Editing a nanobody against Golgi phosphoprotein 3 GPP34

The nanobody covered a patch of helices, loops and a short stretch of strand on Golgi phosphoprotein 3 GPP34 from Propionibacteriaceae, a surface that mixes charged and aromatic side chains. All structures and outcomes here are a model's predictions, plausible but untested by experiment.

Target sequence: MGLGHRLELDQGDPCCWRTDGPDKRNRWACRFQEAAPAGANLAPVSLYPVLVAEKLLLLLTDTETGRVRGQFADRALAGALLMDLSFRGRIRVTEKGERSHRPNRVVVVNDAPTDDAVLDAALARLAGTERRMQSAVGRLAGQVRTPLRERLIAAGAAGDRAAKQDLLTTLRQVLLDGVRPDTDTAALIGALAALGRLPGILGERLSREQKRAVRQRASELRQQNWAADAAYRSIVATNAIIAGGA

Starting nanobody: QVQLVESGGGLVQAGGSLRLSCAASRRNFYQYDFAWFRQAPGKEREFVAKIKAADGSTTYGDSVKGRFTISRDNAEYLVYLQMDSLKPEDTAVYYCAAGYVGDSGYRAEDYKYWGQGTQVTVSS

Co-folded model of the target and the binder:
């Protein structure tokens, strides 16, 4: 979307008047302009990625070539999808001392349909088992990219570029200017940290001190999120194998 | 393991307002529903308000509905209770509680983790 494209604050409801457009598969975001005056026509809805997993894929995608950059991107995308499910109250990690569960397992606590087919498919793949966190990452990694990439295609190259720049602006505000992140932004930073893509992805010339501060903040956010941490551990373990079996 | 620490209690005159804060452990904050309970001397803990992790939906006890507002700041790991139009009957120790998504309800036993409490006193 061009410069006239704005993300307005809205409830997470995917209610979108633009669903009647030529492609009803457009599922990124359904947003009404909340500041519209009384009696005004509804403003056009801006298309933005809704899921942390969609935001992550967009940041990792070269909008000119469509290529997804980064070894282990699928593991980080799976972690992001687990975050999306967790934020919606669909899964949680069990704790020591629970009578009904082994500790440190990902469990589905609400399997009712979501508004999102990607989330529904992920729930189905996790249902009926109690997986360790890294196993849950692995369970989702093999099937996460294709449906998310189809959403980028639906948004179009200009829309993808605009949304990506908005995300990068937000990341810079949080990591460089001290702005407090919202829930999705904190999760996104944790996933990027798991991939080792910070501070590089910010596209800013930074001092050594700034780079260290960014890495530290990102590491803190990753460590506070079980799914980002699980993705990180999966990536680190695979890197050790590739590097010669350390 | 979630640790909860309440603050913001104090003495306030009837009709006044007070905002309670509950600082929660950062680890996995997003997987908990949060509630406020209160306990007046000699009484059982009473459900005050609940906010769900999933959609941020809120539920209130009948005695506080319309006067109290629960909210959560997931980025800062904080839960708030805004208390307006306070009455002497609101005098109690207020507790922040956390329960697993899917297991939490309106009873104290539905909640796994509890703070130490903060005193709210409403004078006539």
């Amino acid at each position: 979307m061009g410069l006239g494209h704005r993300l307005e604050l809205d409830q997470g409801d995917p209610c979108c008047w633009r669903t009647d457009g030529p492609d009803k598969r457009n599922r990124w975001a359904c947003r009404f302009q909340e500041a519209a005056p009384a009696g005004a026509n509804l403003a056009p809805v801006s298309l933005y990625p809704v899921l942390v997993a969609e935001k992550l894929l967009l940041l990792l995608t070269d909008t000119e070539t469509g290529r997804v950059r980064g070894q282990f991107a699928d593991r980080a995308l799976a972690g992001a999808l687990l975050m999306d499910l967790s934020f919606r109250g669909r899964i949680r990690v069990t704790e020591k001392g629970e009578r009904s569960h082994r500790p440190n397992r990902v469990v589905v606590v609400n399997d009712a349909p979501t508004d999102d087919a990607v989330l529904d498919a992920a729930l189905a793949r996790l249902a009926g088992t109690e997986r360790r966190m890294q196993s849950a990452v692995g369970r989702l990694a093999g099937q996460v990219r294709t449906p998310l990439r189809e959403r980028l295609i639906a948004a179009g190259a200009a829309g993808d570029r605009a949304a990506k720049q908005d995300l990068l602006t937000t990341l810079r505000q949080v990591l460089l200017d001290g702005v407090r992140p919202d829930t999705d932004t904190a999760a996104l930073i944790g996933a990027l940290a798991a991939l080792g893509r910070l501070p590089g992805i910010l596209g800013e010339r930074l001092s050594r001190e700034q780079k260290r501060a960014v890495r530290q903040r990102a590491s803190e956010l990753r460590q506070q999120n079980w799914a980002a941490d699980a993705a990180y551990r999966s990536i680190v373990a695979t890197n050790a194998i590739i590097a010669g079996g350390a | 393991q979630v640790q909860l620490v309440e603050s913001g209690g104090g003495l306030v005159q009837a009709g006044g307002s007070l905002r309670l804060s509950c600082a929660a452990s950062r680890r996995n904050f997003y997987q908990y529903d949060f509630a406020w309970f209160r306990q007046a001397p000699g009484k059982e803990r009473e459900f005050v308000a609940k906010i769900k992790a999933a959609d941020g939906s809120t539920t209130y006890g009948d005695s506080v509905k319309g006067r109290f507002t629960i909210s959560r700041d997931n980025a800062e790991y904080l839960v708030y209770l805004q208390m307006d139009s306070l009455k002497p009957e609101d005098t109690a120790v207020y507790y922040c509680a956390a329960g697993y998504v899917g297991d939490s309800g309106y009873r104290a036993e539905d909640y796994k983790y509890w703070g130490q409490g903060t005193q709210v006193t409403v004078s006539s």

Numbering is sequential along each chain and follows no antibody scheme. At the start, the binder's CDR1 reached target residues F87, R92, V93, E95, T183, Q224 and W226. CDR2 touched R88, CDR3 lay against G89, R92, E95 and E98, and the framework met R180 and T183. Each mutant was made from, and compared with, the best binder so far, called the working design.

Mutant 1. With Y to V at position 30 and Y to S at position 100, the modelled interface deteriorated sharply. Binder Y30 had rested on target F87 and T183, while Y100 had lain against target R92, E95 and E98, hydrogen-bonding to E95. The mutant could not be placed reliably. Removing both rings probably cost too much contact surface.

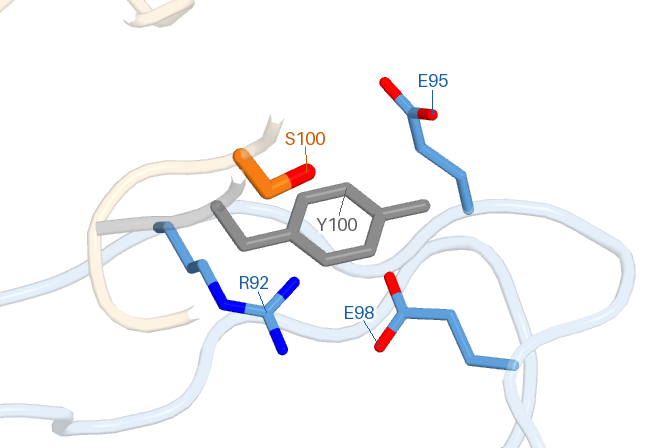
Y to S at position 100 beside target R92, E95 and E98, with the old side chain gray, the new one orange and target residues blue. These views use one predicted model apiece and draw its polar contacts as dashes; some don't hold up in repeat predictions, and the text doesn't count them.

Mutant 2. Y to F at position 30 and Q to N at position 31 improved the modelled interface, and both entered the working design. F30 still sat on target F87 and T183, suggesting that the hydroxyl was dispensable. The shorter N31 kept both the contact with target R92 and the hydrogen bond to the V93 backbone. Elsewhere, the backbone of binder Q1 gained a hydrogen bond to target E95, while some packing on target W226 and R88 was lost. Neither edit can be credited alone.

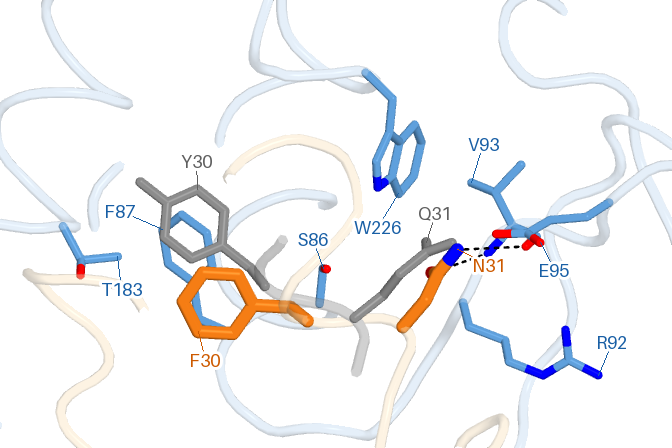
Y to F at position 30 and Q to N at position 31, with target F87, R92, V93 and T183.

Mutant 3. The edits were A to K at position 54 and D to E at position 103, and the modelled interface deteriorated greatly. A54 had grazed target R88 and G89, and D103 had formed a salt bridge with target R92. The binder shifted, neither new residue held a contact, and links to target V93 and R180 disappeared. Lysine may have been repelled by R88, or the longer glutamate may have fitted poorly.

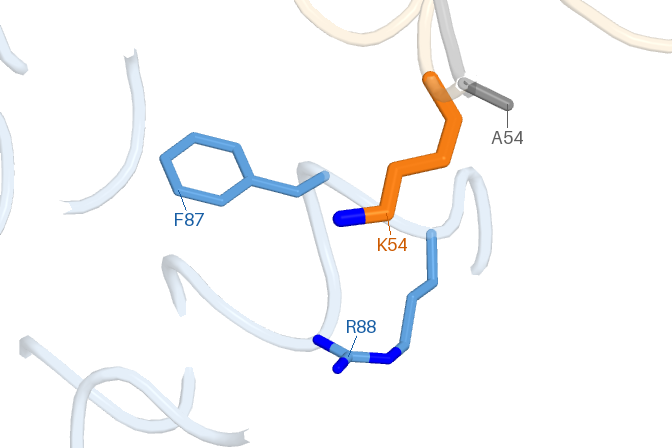
A to K at position 54 in overlaid binders, with target F87 and R88.

Mutant 4. After Y to L at position 32, the modelled interface deteriorated severely. Y32 had hydrogen-bonded to target E95, and the mutant had no dependable pose. Leucine lacks both the hydroxyl and the ring that positions it, so this lone edit suggests that the bond to E95 mattered.

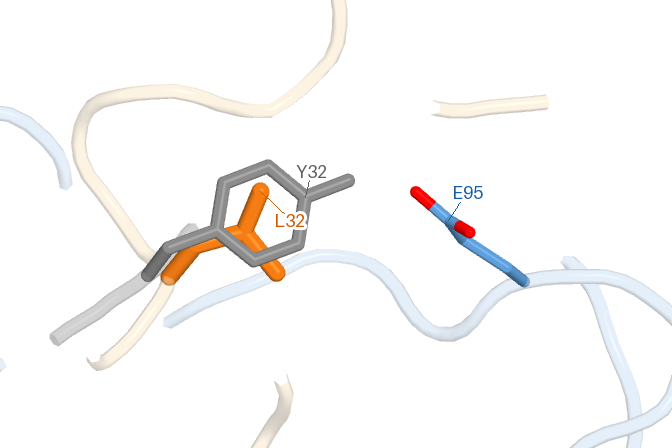
Y to L at position 32, with target E95.

Mutant 5. Y to M at position 32 came with D to W at position 103, and the modelled interface deteriorated steeply. Methionine could not replace the tyrosine's hydrogen bond to target E95, nor tryptophan the salt bridge to target R92. Either loss may explain why no trustworthy pose emerged.

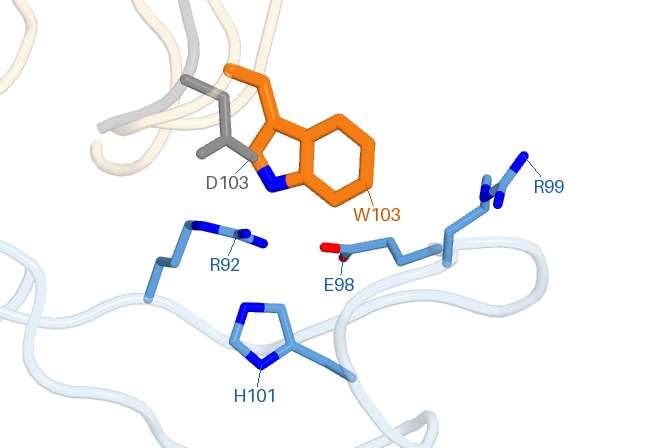
D to W at position 103, overlaid on the earlier pose beside target R92, E98, R99 and H101.

Mutant 6. Pairing N to F at position 31 with Y to W at position 113 made the modelled interface deteriorate sharply. N31 had hydrogen-bonded to the target's V93 backbone, and Y113 to its E95. The mutant's placement was uncertain, but bulkier, less polar groups plausibly suited these sites poorly.

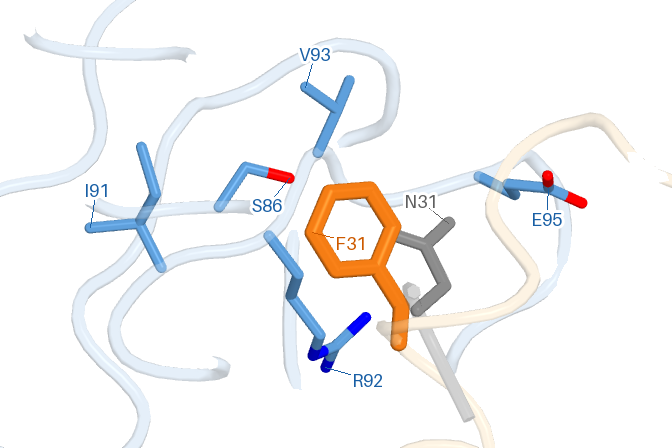
N to F at position 31, with target R92, V93 and E95.

Mutant 7. With R to K at position 26 and Y to F at position 100, the modelled interface improved, and both edits were carried forward. R26 had sat near the like-charged target R217, whereas K26 just brushed target Q224, perhaps easing repulsion. F100 gave up a hydrogen bond but kept its ring against target R92, E95 and E98. New contacts joined binder R27, N31 and A75 to target W226, E95 and D182, respectively.

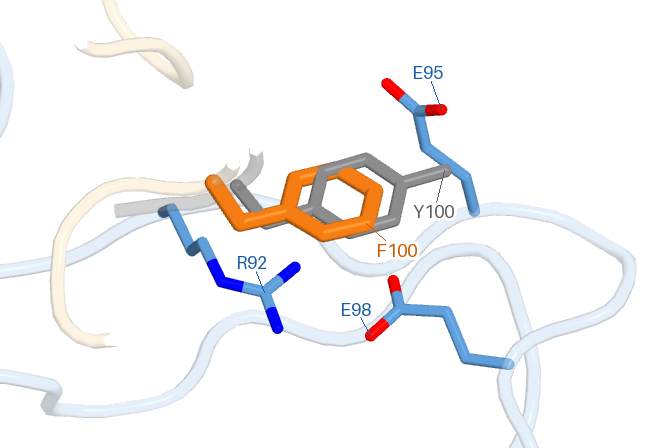
Y to F at position 100, with target R92, E95 and E98.

Mutant 8. F to L at position 30 and K to R at position 112 caused a large deterioration of the modelled interface. L30 left target F87 and T183 and only skimmed S86. K112 had lightly touched the target loop from K96 to E98, and R112 found no lasting partner. The binder moved, shedding contacts with target E95, W226 and D182. A flat ring at position 30 may have anchored the pose, although the edits were not separated.

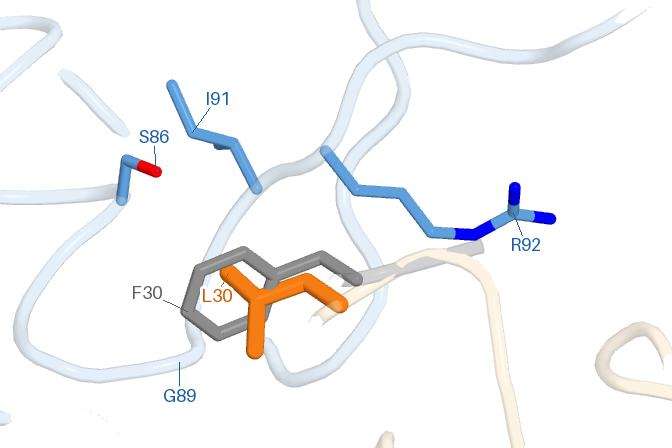
F to L at position 30 in overlaid binders, with target S86, G89, I91 and R92.

Mutant 9. The edits were F to D at position 30 and F to S at position 100, and the modelled interface deteriorated heavily. No reliable pose remained once the rings facing target F87 and T183, and target R92, E95 and E98, were gone. Small polar residues probably could not cover those surfaces, and burying aspartate against phenylalanine is generally costly.

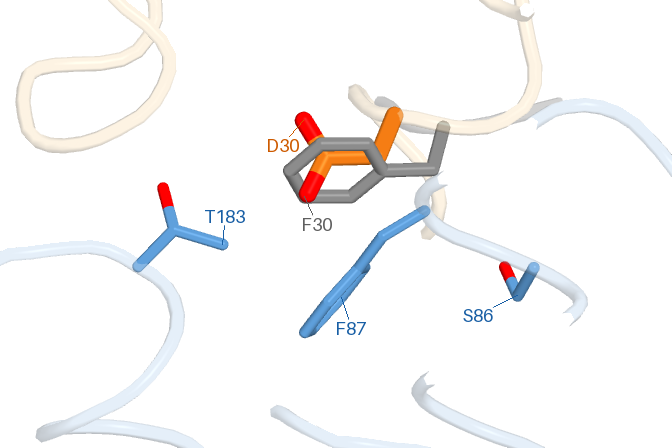
F to D at position 30, overlaid on the earlier pose beside target S86, F87 and T183.

Mutant 10. After A to L at position 53, the modelled interface improved greatly, and this mutant became the working design. Alanine had scarcely reached target F87, while leucine settled against both F87 and G89, apparently filling spare room with nonpolar surface. Binder K26 and Y32 also gained packing on target Q224 and E95, respectively, and the backbone of binder A75 hydrogen-bonded to target T183.

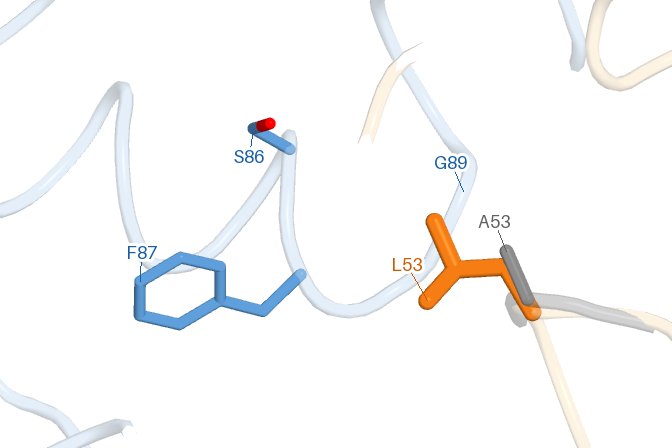
A to L at position 53, with target S86, F87 and G89.

Mutant 11. Y to F at position 113 left the modelled interface essentially unchanged, so the working design kept tyrosine. Y113 had pressed against target E95 and hydrogen-bonded to it, whereas F113 made only glancing contact. Binder K26 also lost its packing on target Q224. The hydroxyl seemed expendable, perhaps because other binder residues also engaged E95.

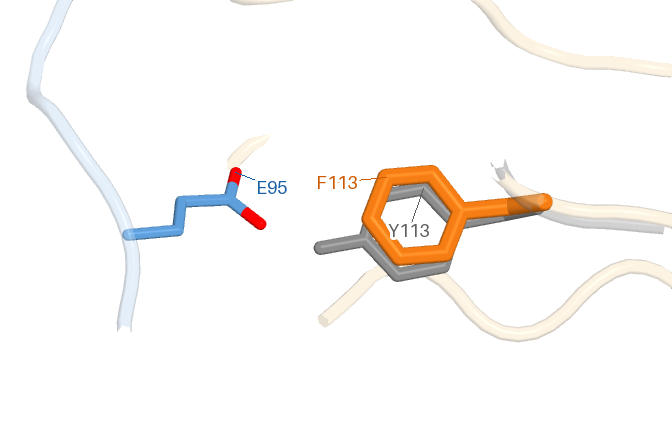
Y to F at position 113, with target E95.

Mutant 12. With R to K at position 27 and Y to R at position 32, the modelled interface deteriorated. R27 had hydrogen-bonded to the target's Q223 backbone, leaned on its W226 and formed a salt bridge with its D229. K27 kept none of this, suggesting that arginine's broad, flat end offered more than charge. R32 made a salt bridge with target E95, but binder Q1 and N28 lost their hydrogen bonds to that residue.

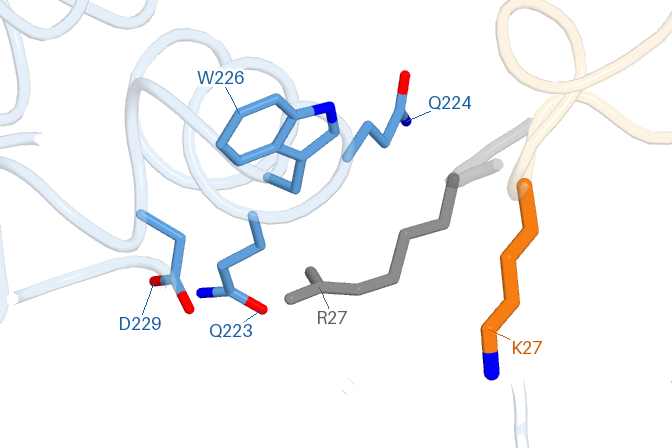
R to K at position 27, with target Q223, Q224, W226 and D229.

Mutant 13. R to T at position 27 accompanied F to G at position 100, and the modelled interface deteriorated. T27 traded the arginine's contacts for a faint touch on target Q224, and G100 hardly reached target R92. Binder V101 and D103 gained polar contacts with R92, possibly cushioning the loss of the ring, but binder N28 and N31 lost their hydrogen bonds to target E95.

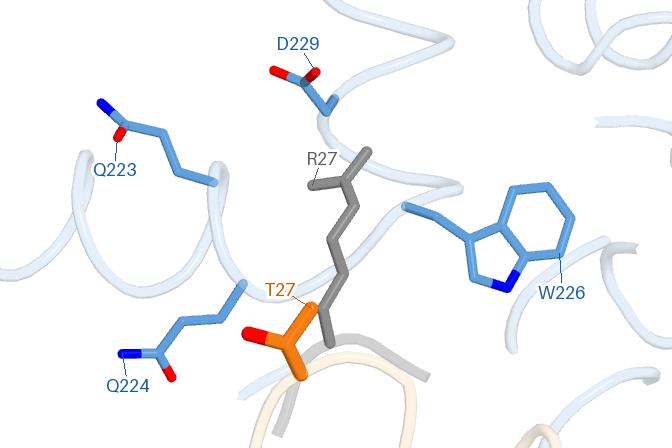
R to T at position 27, with target Q223, Q224, W226 and D229.

Mutant 14. Combining R to Y at position 27 with L to F at position 53 made the modelled interface deteriorate greatly. Y27 still lay on target W226 but lacked the bonds to Q223 and D229. F53 kept target F87 and G89 and added S86. The contacts do not fully explain so large a decline, since other replacements of R27 had accompanied smaller ones. Crowding at position 53 is one possibility.

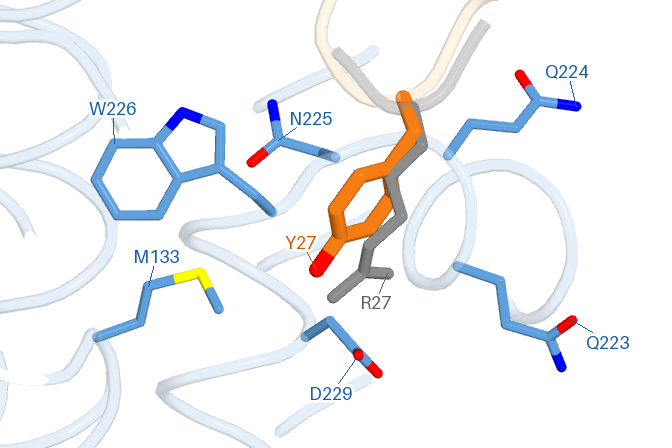
R to Y at position 27, with target Q223, Q224, W226 and D229.

The best design overall was mutant 10, which carried K26, F30, N31, L53 and F100. Its modelled interface was confidently predicted and greatly improved over the start.

Final nanobody: QVQLVESGGGLVQAGGSLRLSCAASKRNFFNYDFAWFRQAPGKEREFVAKIKLADGSTTYGDSVKGRFTISRDNAEYLVYLQMDSLKPEDTAVYYCAAGFVGDSGYRAEDYKYWGQGTQVTVSS

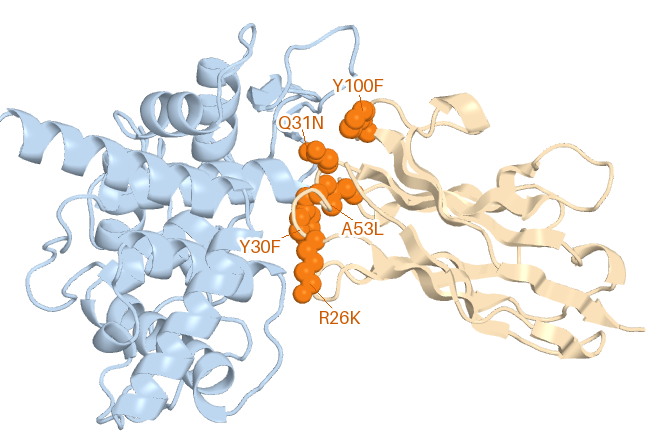
The final complex, with the target pale blue, the binder pale orange and side chains that differ from the start as orange spheres.

For this target, the predictions favored covering its F87 with an aromatic ring at binder position 30 and leucine at 53, the only edit that brought improvement on its own. Around target R92, V93 and E95, they favored an amide at 31, tyrosine at 32 and a ring at 100, while the hydroxyls at 30, 100 and 113 appeared optional. Target Q223, W226 and D229 were best served by arginine at 27. The predictions argued against replacing Y32 and, on the weaker evidence of paired edits, against removing the rings at 30 and 100, replacing R27, or putting bulkier residues at 31, 53, 54 and 103.